# Substitutions in a minibinder against a thiopurine S-methyltransferase

The target is a thiopurine S-methyltransferase from Oceanospirillaceae, possibly a single domain of the protein. The binding site is formed largely by loops, with neighboring helices, and mixes hydrophobic and charged side chains.

Target sequence: MEHAFWHDRWAKGRIGFHQAEVNEYLKRYWGSLDIPAQAEVLVPLCGKSLDMLWLREQKCSVLGVELSERACRDFYAEQEVLPEEVSNGRFLCLNRDGVALWCGDFFDLERGDVENIQGVFDRAALIALPPVMRERYVQHLCEILPAKAQILLVTLEFEGDQGPPFSVPESEVVELFAGRFQVACLGRTQLTSDRDRGRTEAVYKLVDIRSGA

Starting binder, 69 residues in three helices: QSSSRRLLSLEELKEYLKSFVDYFEENEDEFEDFEDEFSEFYSALLMMAHSNLGMTEEEFDELLESVLQ

Predicted starting complex, target first:
């Protein structure tokens, strides 16, 4: 039997980047980062996430980074607005109404691009990556983020090494970020649906260890 | 000395794509609950394909379709 169910939904374009709701952990825990109004925030591998609109409602300006130009353009089209666009050679940069989407490869993002970022929200990027790519992703993020940036990170925990999504336990979060960030667990929620039995979502606040000087 | 070595081969990417599709097929009667997860992981998989193998989004979509066959 073919993957006709997935292929049909994929061909209709509904699956690629649809999101129905703002993440509950974003709403619940973002305040713990004490990110000021008008601060810039980064959402890596953002797709068309409605989380960016919620962050804008908190008066943040948002930088989302997403390789899919289709997803980036659909974000604005679904808001019924037309973004301004320019190229900086590495990214096609779209911007409207306090949300900038940079279409390109996250690994091409440079320190100068994020020099004013004070907060990062990651709920699906880290857990989508196999171990060697998680390490590369975190290394790059730590290399480019400015001093005093904070991260709100959501992970998934379960038994086994299958994925995506992958299980990323607290010990691994600590190991991945240890050179740059202090890790504080804000909470754990055991998932209760039949599909998710034995799975836990964990939320972390990461604070730049250099900001304590 | 900067390595031209890729962290992920084409065959490894195909294996992750198959695992991804199998995960969602095992849960197809709950698909609407998974749709947002699929889109989020697509972004990461596409980035891996591009950063390691130089794939365009168009080439990645073709690969994903071949795995769906």
């Amino acid at each position: 039997m073919e993957h006709a169910f997935w292929h049909d939904r994929w061909a209709k374009g509904r699956i690629g980047f649809h999101q129905a709701e703002v993440n509950e952990y974003l709403k619940r825990y973002w305040g713990s980062l004490d990110i000021p109004a008008q601060a810039e925030v980064l959402v890596p591998l953002c797709g068309k996430s409605l989380d960016m609109l919620w962050l804008r409602e908190q008066k943040c300006s948002v930088l989302g980074v997403e390789l899919s130009e289709r997803a980036c353009r659909d974000f604005y089209a679904e808001q019924e607005v037309l973004p301004e666009e320019v190229s900086n050679g590495r990214f096609l940069c779209l911007n409207r109404d306090g949300v900038a989407l940079w279409c390109g490869d996250f690994f091409d993002l440079e320190r100068g691009d994020v020099e004013n970022i004070q907060g990062v929200f990651d709920r699906a990027a880290l857990i989508a990556l196999p171990p060697v790519m998680r390490e590369r992703y975190v290394q790059h993020l730590c290399e480019i983020l400015p001093a005093k940036a904070q991260i709100l990170l959501v992970t998934l925990e379960f038994e086994g090494d299958q994925g995506p999504p992958f299980s990323v336990p607290e010990s691994e979060v600590v190991e991945l970020f240890a050179g740059r960030f202090q890790v504080a667990c804000l909470g754990r929620t055991q998932l209760t649906s039949d599909r998710d039995r034995g799975r836990t979502e964990a939320v972390y606040k990461l604070v730049d260890i250099r900001s304590g000087a | 000395q900067s390595s031209s070595r890729r962290l992920l081969s084409l065959e490894e990417l195909k294996e992750y794509l198959k695992s991804f599709v199998d995960y969602f097929e095992e849960n197809e009667d709950e698909f609407e609950d998974f749709e947002d997860e699929f889109s989020e992981f697509y972004s990461a998989l596409l980035m891996m394909a591009h950063s390691n193998l130089g794939m365009t989004e168009e080439e990645f979509d073709e690969l994903l379709e071949s795995v769906l066959q």

All structures and changes in binding come from computational prediction, not measurement. Each round makes one substitution in the binder and compares the result with the running best, initially the starting design.

## Round 1: Glu30Asp

Glu30Asp, in helix 1, leaves predicted binding about the same. The glutamate only grazes target Arg195, and the shorter aspartate has no consistent partner, so little is at stake.

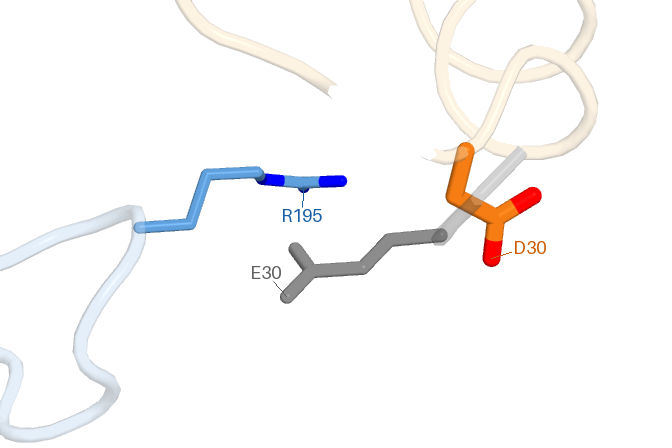
Glu30Asp near target Arg195, with the old side chain in gray, the new one in orange and target residues in blue. Each close-up shows one of several predicted models, with close polar atoms joined by dashes; the text goes by what most predictions agree on, which may be fewer bonds.

## Round 2: Glu35Asp

Glu35Asp, in helix 2, scores level with the running best. Both acids form a salt bridge with target Arg9. Aspartate exchanges packing on target His18 for contact with Ile15 and a hydrogen bond to the Gly16 backbone, apparently an even trade.

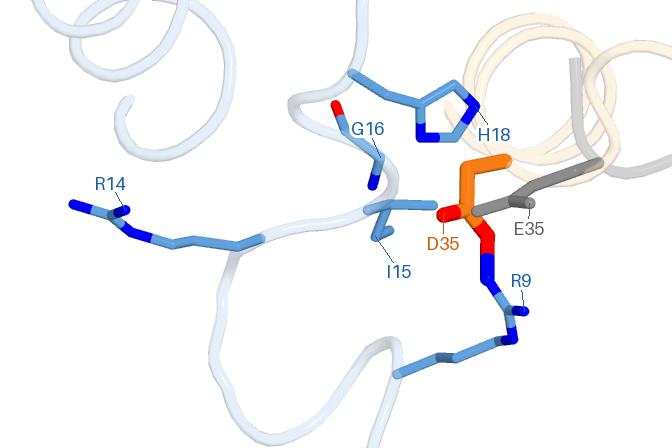
Glu35Asp with target Arg9, Arg14, Ile15, Gly16 and His18.

## Round 3: Ser51Trp

Ser51Trp, in helix 2, is computed to be neutral. Serine touches target Phe107, and the larger indole also reaches Met133 and Arg136. Binder Leu7 loses its hold on those two residues and Val132, which may cancel the gain.

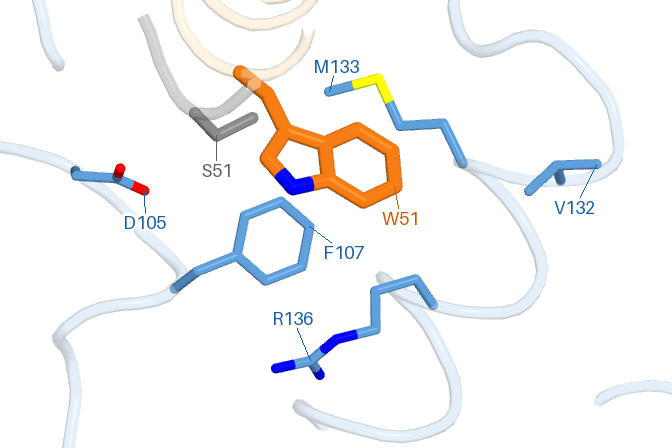
Ser51Trp with target Asp105, Phe107, Met133 and Arg136.

## Round 4: Val67Thr

Predicted affinity is essentially unchanged by Val67Thr. Neither side chain at this helix 3 position engages the target consistently, so the added hydroxyl finds no partner there.

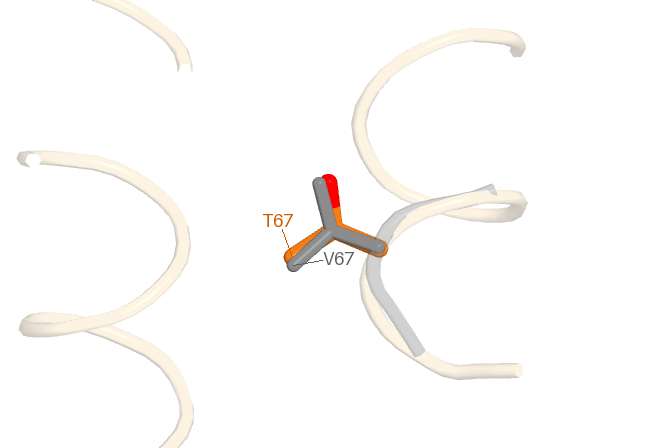
Val67Thr, with no target residue close enough to show.

## Round 5: Asp22Ser

Asp22Ser removes a charge from helix 1 with no clear effect on predicted binding. Neither residue makes a lasting target contact. The salt bridge from binder Glu35 to target Arg9 disappears, at no evident cost.

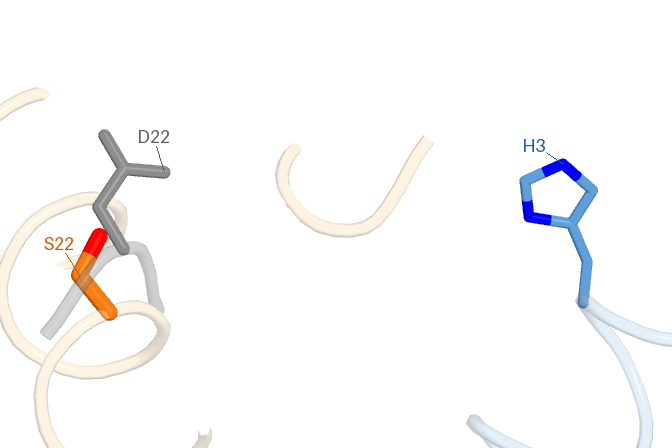
Asp22Ser near target His3.

## Round 6: Ser19Tyr

With Ser19Tyr, also in helix 1, the design is predicted to bind about as well as before. Serine only brushes target Gly163, whereas the ring lies against Gln162, Gly163 and Pro164. Binder Leu7 again loses its packing, possibly offsetting the added surface.

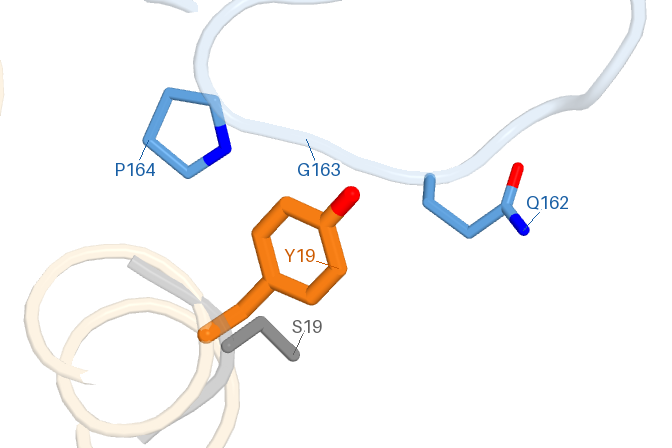
Ser19Tyr beside target Gln162, Gly163 and Pro164.

## Round 7: Glu32Asp

Glu32Asp scores alongside the running best. It lies in the loop between helices 1 and 2, where neither acid has a steady target partner in this pose.

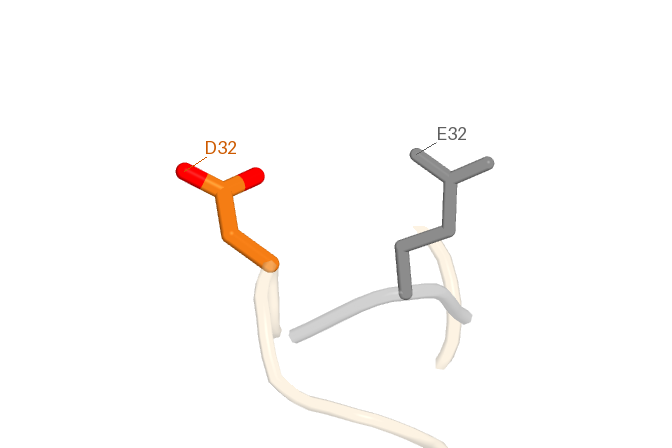
Glu32Asp, with the old binder laid onto the new pose and no target residue close enough to show.

## Round 8: Leu46Phe

Leu46Phe, in helix 2, yields a comparable predicted binder. Both side chains rest on target Leu67 and Ser68, suggesting that leucine already covers the available surface. The starting design remains the running best.

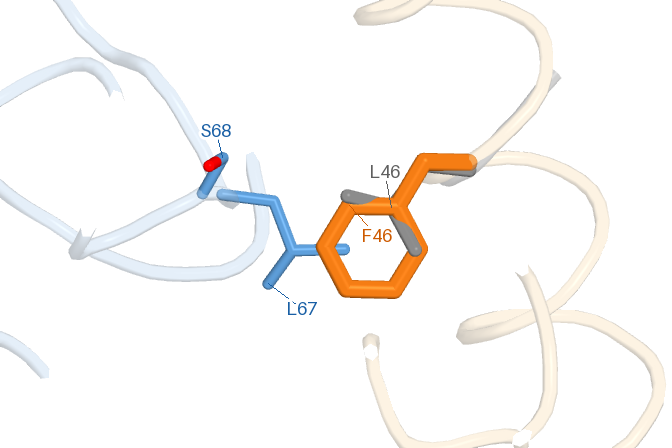
Leu46Phe against target Leu67 and Ser68.

## Round 9: Ser51Arg

Ser51Arg is predicted to bind better and becomes the running best. Arginine keeps serine's contact with target Phe107 and adds a salt bridge to Asp105. Like tryptophan, it comes with the loss of binder Leu7's packing, so the charge pair is a plausible reason for their different outcomes. Elsewhere, binder Ser19 gains a hydrogen bond to the backbone of target Pro164, and binder Asp36 meets target Ser49.

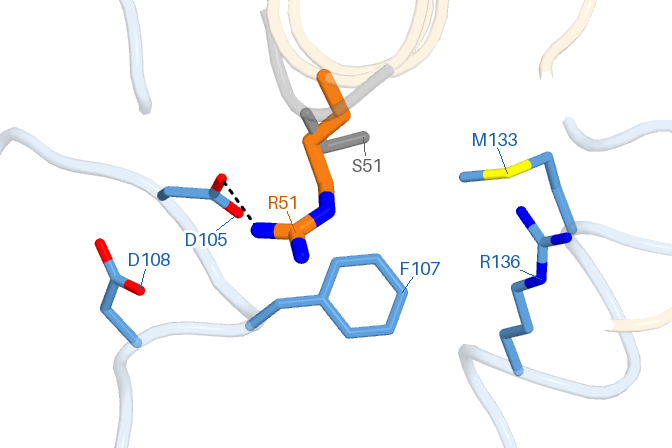
Ser51Arg with target Asp105, Phe107, Asp108, Met133 and Arg136.

## Round 10: Ser39Glu

Ser39Glu, in helix 2, gives a poorer predicted binder and is not kept. In the running best, serine sits against target Gly47 and hydrogen-bonds to the Lys48 backbone. Glutamate gives up both interactions and packs on target Phe17, while binder Ser19 loses its contacts. The longer, charged side chain probably fits poorly so near the target's main chain.

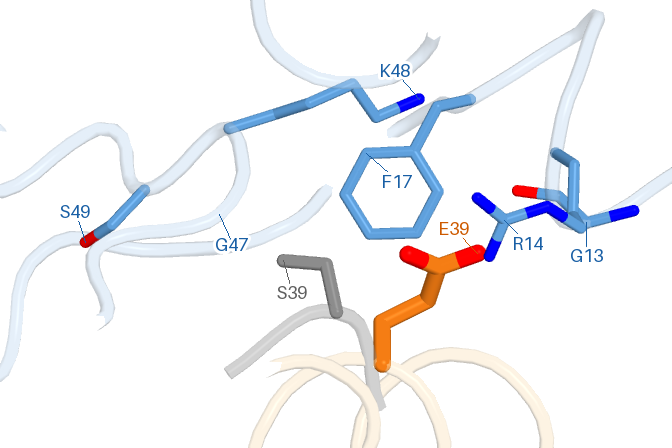
Ser39Glu with target Phe17, Gly47, Lys48 and Ser49.

## Round 11: Glu28Asp

Glu28Asp, in helix 1, is computed to make little difference. Either acid packs on target Phe5, so shortening the side chain preserves both charge and contact.

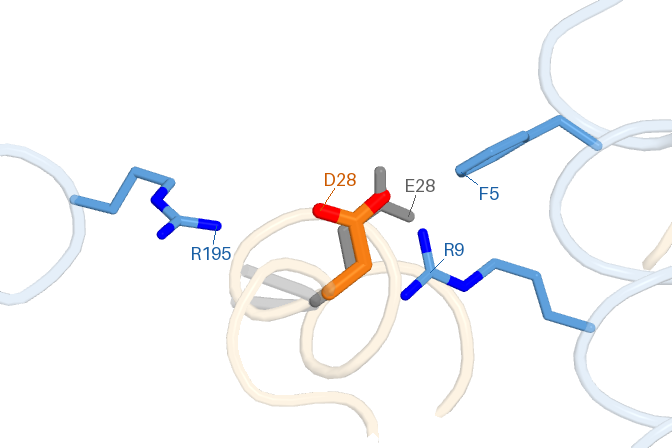
Glu28Asp with target Phe5, Arg9 and Arg195.

## Round 12: Leu46Phe

Leu46Phe, now in the design carrying Arg51, scores about the same as the running best. As in round 8, the ring simply takes over leucine's contacts with target Leu67 and Ser68.

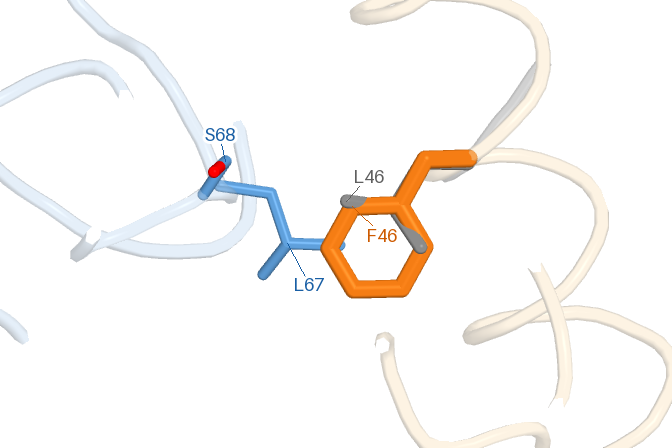
Leu46Phe beside target Leu67 and Ser68.

## Round 13: Asp36Gly

Predicted affinity is higher with Asp36Gly, which joins Arg51 in the running best. This helix 2 aspartate is well connected, with hydrogen bonds to target His18 and the Leu50 backbone and a salt bridge to Arg123, but it also lies near the like charge of target Asp51. Glycine only skims target Lys48, Ser49 and Arg123.

Relief of repulsion or crowding may outweigh the lost bonds. Binder Leu7 also regains target Val132 and Arg136, and binder Glu32 reaches target Glu21, so some of the benefit may be indirect.

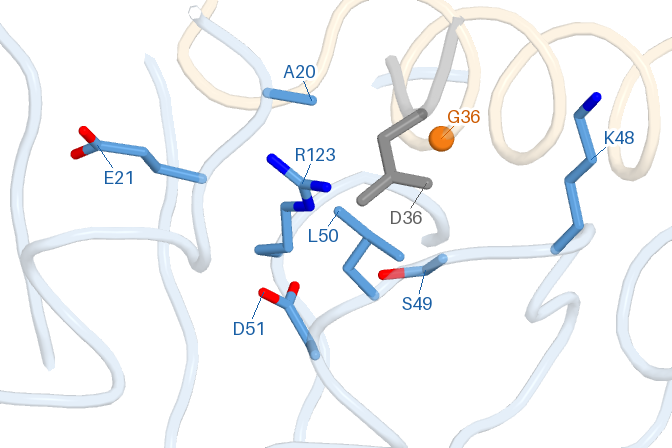
Asp36Gly with target Lys48, Ser49, Leu50, Asp51 and Arg123.

## Round 14: Leu68Asn

Leu68Asn, near the end of helix 3, leaves predicted affinity much as it is. The polar amide touches target Trp6 just as leucine does, suggesting that this contact depends little on hydrophobicity.

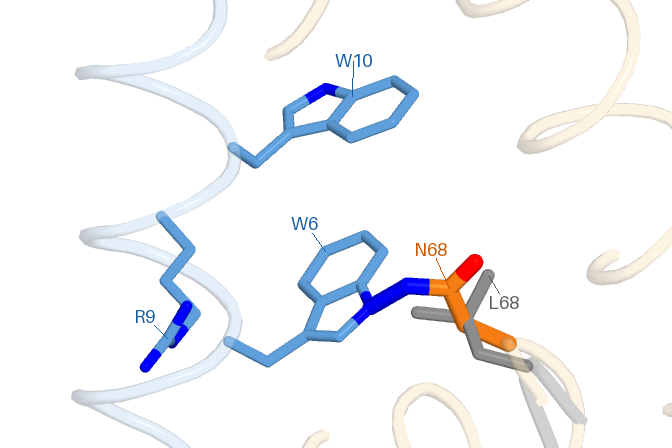
Leu68Asn with target Trp6, Arg9 and Trp10.

## Round 15: Ser39Glu

Ser39Glu, now alongside Gly36, is predicted to bind far worse and is not kept. Glutamate forms a salt bridge with target Lys48, but serine's packing on Gly47 and its backbone hydrogen bond are again lost. Binder Glu32 also loses contact with target Glu21 and Glu24. Together with round 10, this suggests that a close fit to the loop matters more here than a charge pair.

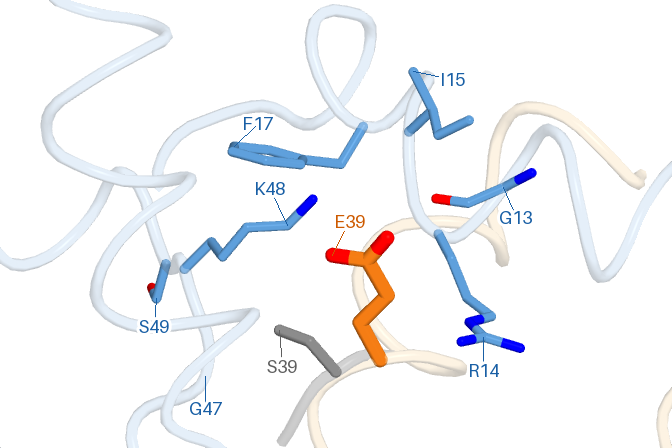
Ser39Glu with target Gly47, Lys48 and Ser49.

## Round 16: Leu7Tyr

Leu7Tyr, in the binder's N-terminal loop, is computed to be neither favorable nor unfavorable. Both side chains cover target Val132, Met133 and Arg136, so the ring adds no new partner.

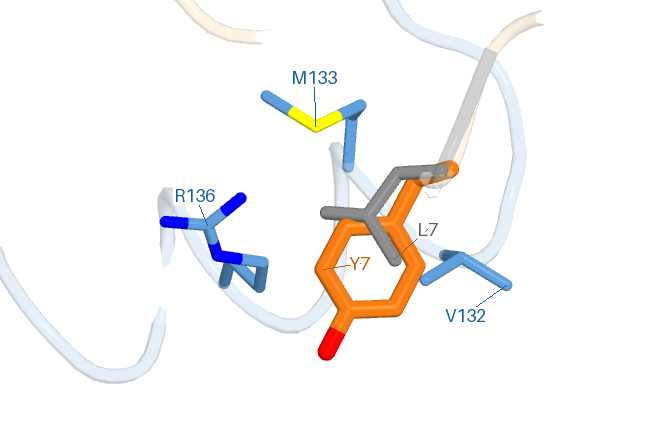
Leu7Tyr against target Val132, Met133 and Arg136.

## Round 17: Glu35Leu

Glu35Leu scores below the running best and is not kept. In the current pose, this helix 2 glutamate forms a salt bridge with target Lys48, despite lying near target Glu78. Leucine makes no steady contact, the binder shifts, and its backbone hydrogen bonds to target Pro164 and Glu21 are lost. Since aspartate is tolerated in round 2, albeit with a different partner, the negative charge probably helps position the binder.

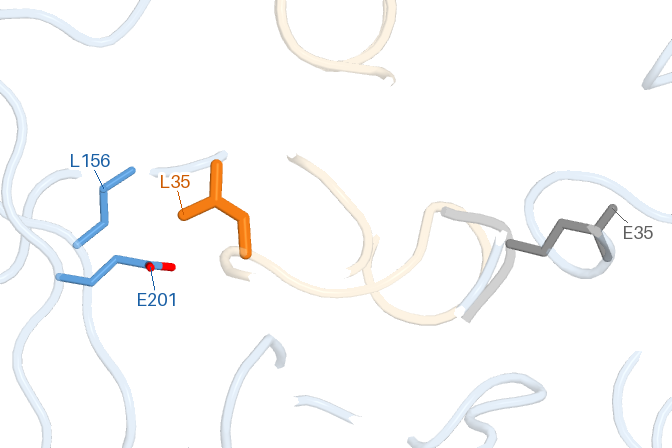
Glu35Leu with target Leu156 and Glu201, the old binder laid onto the new pose.

## The final design and what the target favors

The best design overall carries Ser51Arg and Asp36Gly. It is predicted to bind better than the starting design, and its interface is modelled with confidence.

Final sequence: QSSSRRLLSLEELKEYLKSFVDYFEENEDEFEDFEGEFSEFYSALLMMAHRNLGMTEEEFDELLESVLQ

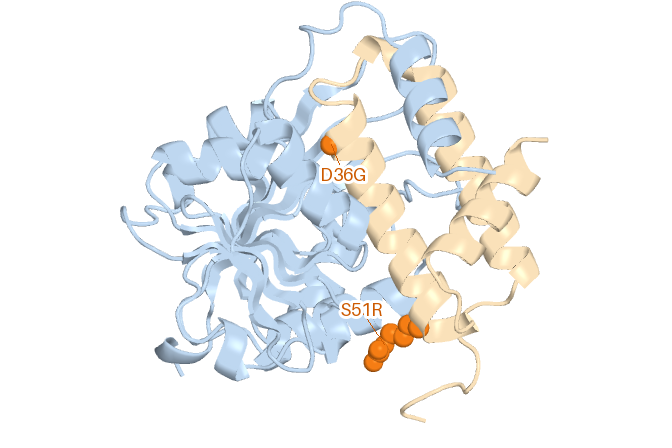
The final complex, with the target in pale blue, the binder in pale orange and the side chains that differ from the start as orange spheres.

In the model, helix 2 carries much of the interface. Binder Phe41, Met47 and Met48 cover a hydrophobic surface that includes target Phe107, Ile127, Leu129 and Met133. Binder Glu37 and Glu40 pair with target Arg123, and binder Ser43 hydrogen-bonds to target Glu66. Helix 1 lays Tyr16 and Tyr23 on the target's proline-rich loop, while Glu57 and Asp61 of helix 3 pair with target Arg70. These positions are not varied, so their importance is inferred from contacts alone.

Among the binder positions tested, the predictions favor arginine at 51 to reach target Asp105, glycine over aspartate at 36, a small serine at 39 against the target backbone, and an acid at 35. They disfavor glutamate at 39, even when it forms a salt bridge, and leucine at 35. Larger aromatic side chains at 7, 19, 46 and 51 bring no predicted gain, and the substitutions at 22, 28, 30, 32, 67 and 68 are tolerated without benefit. On this surface, the predictions favor well-placed charge and a close fit over added bulk.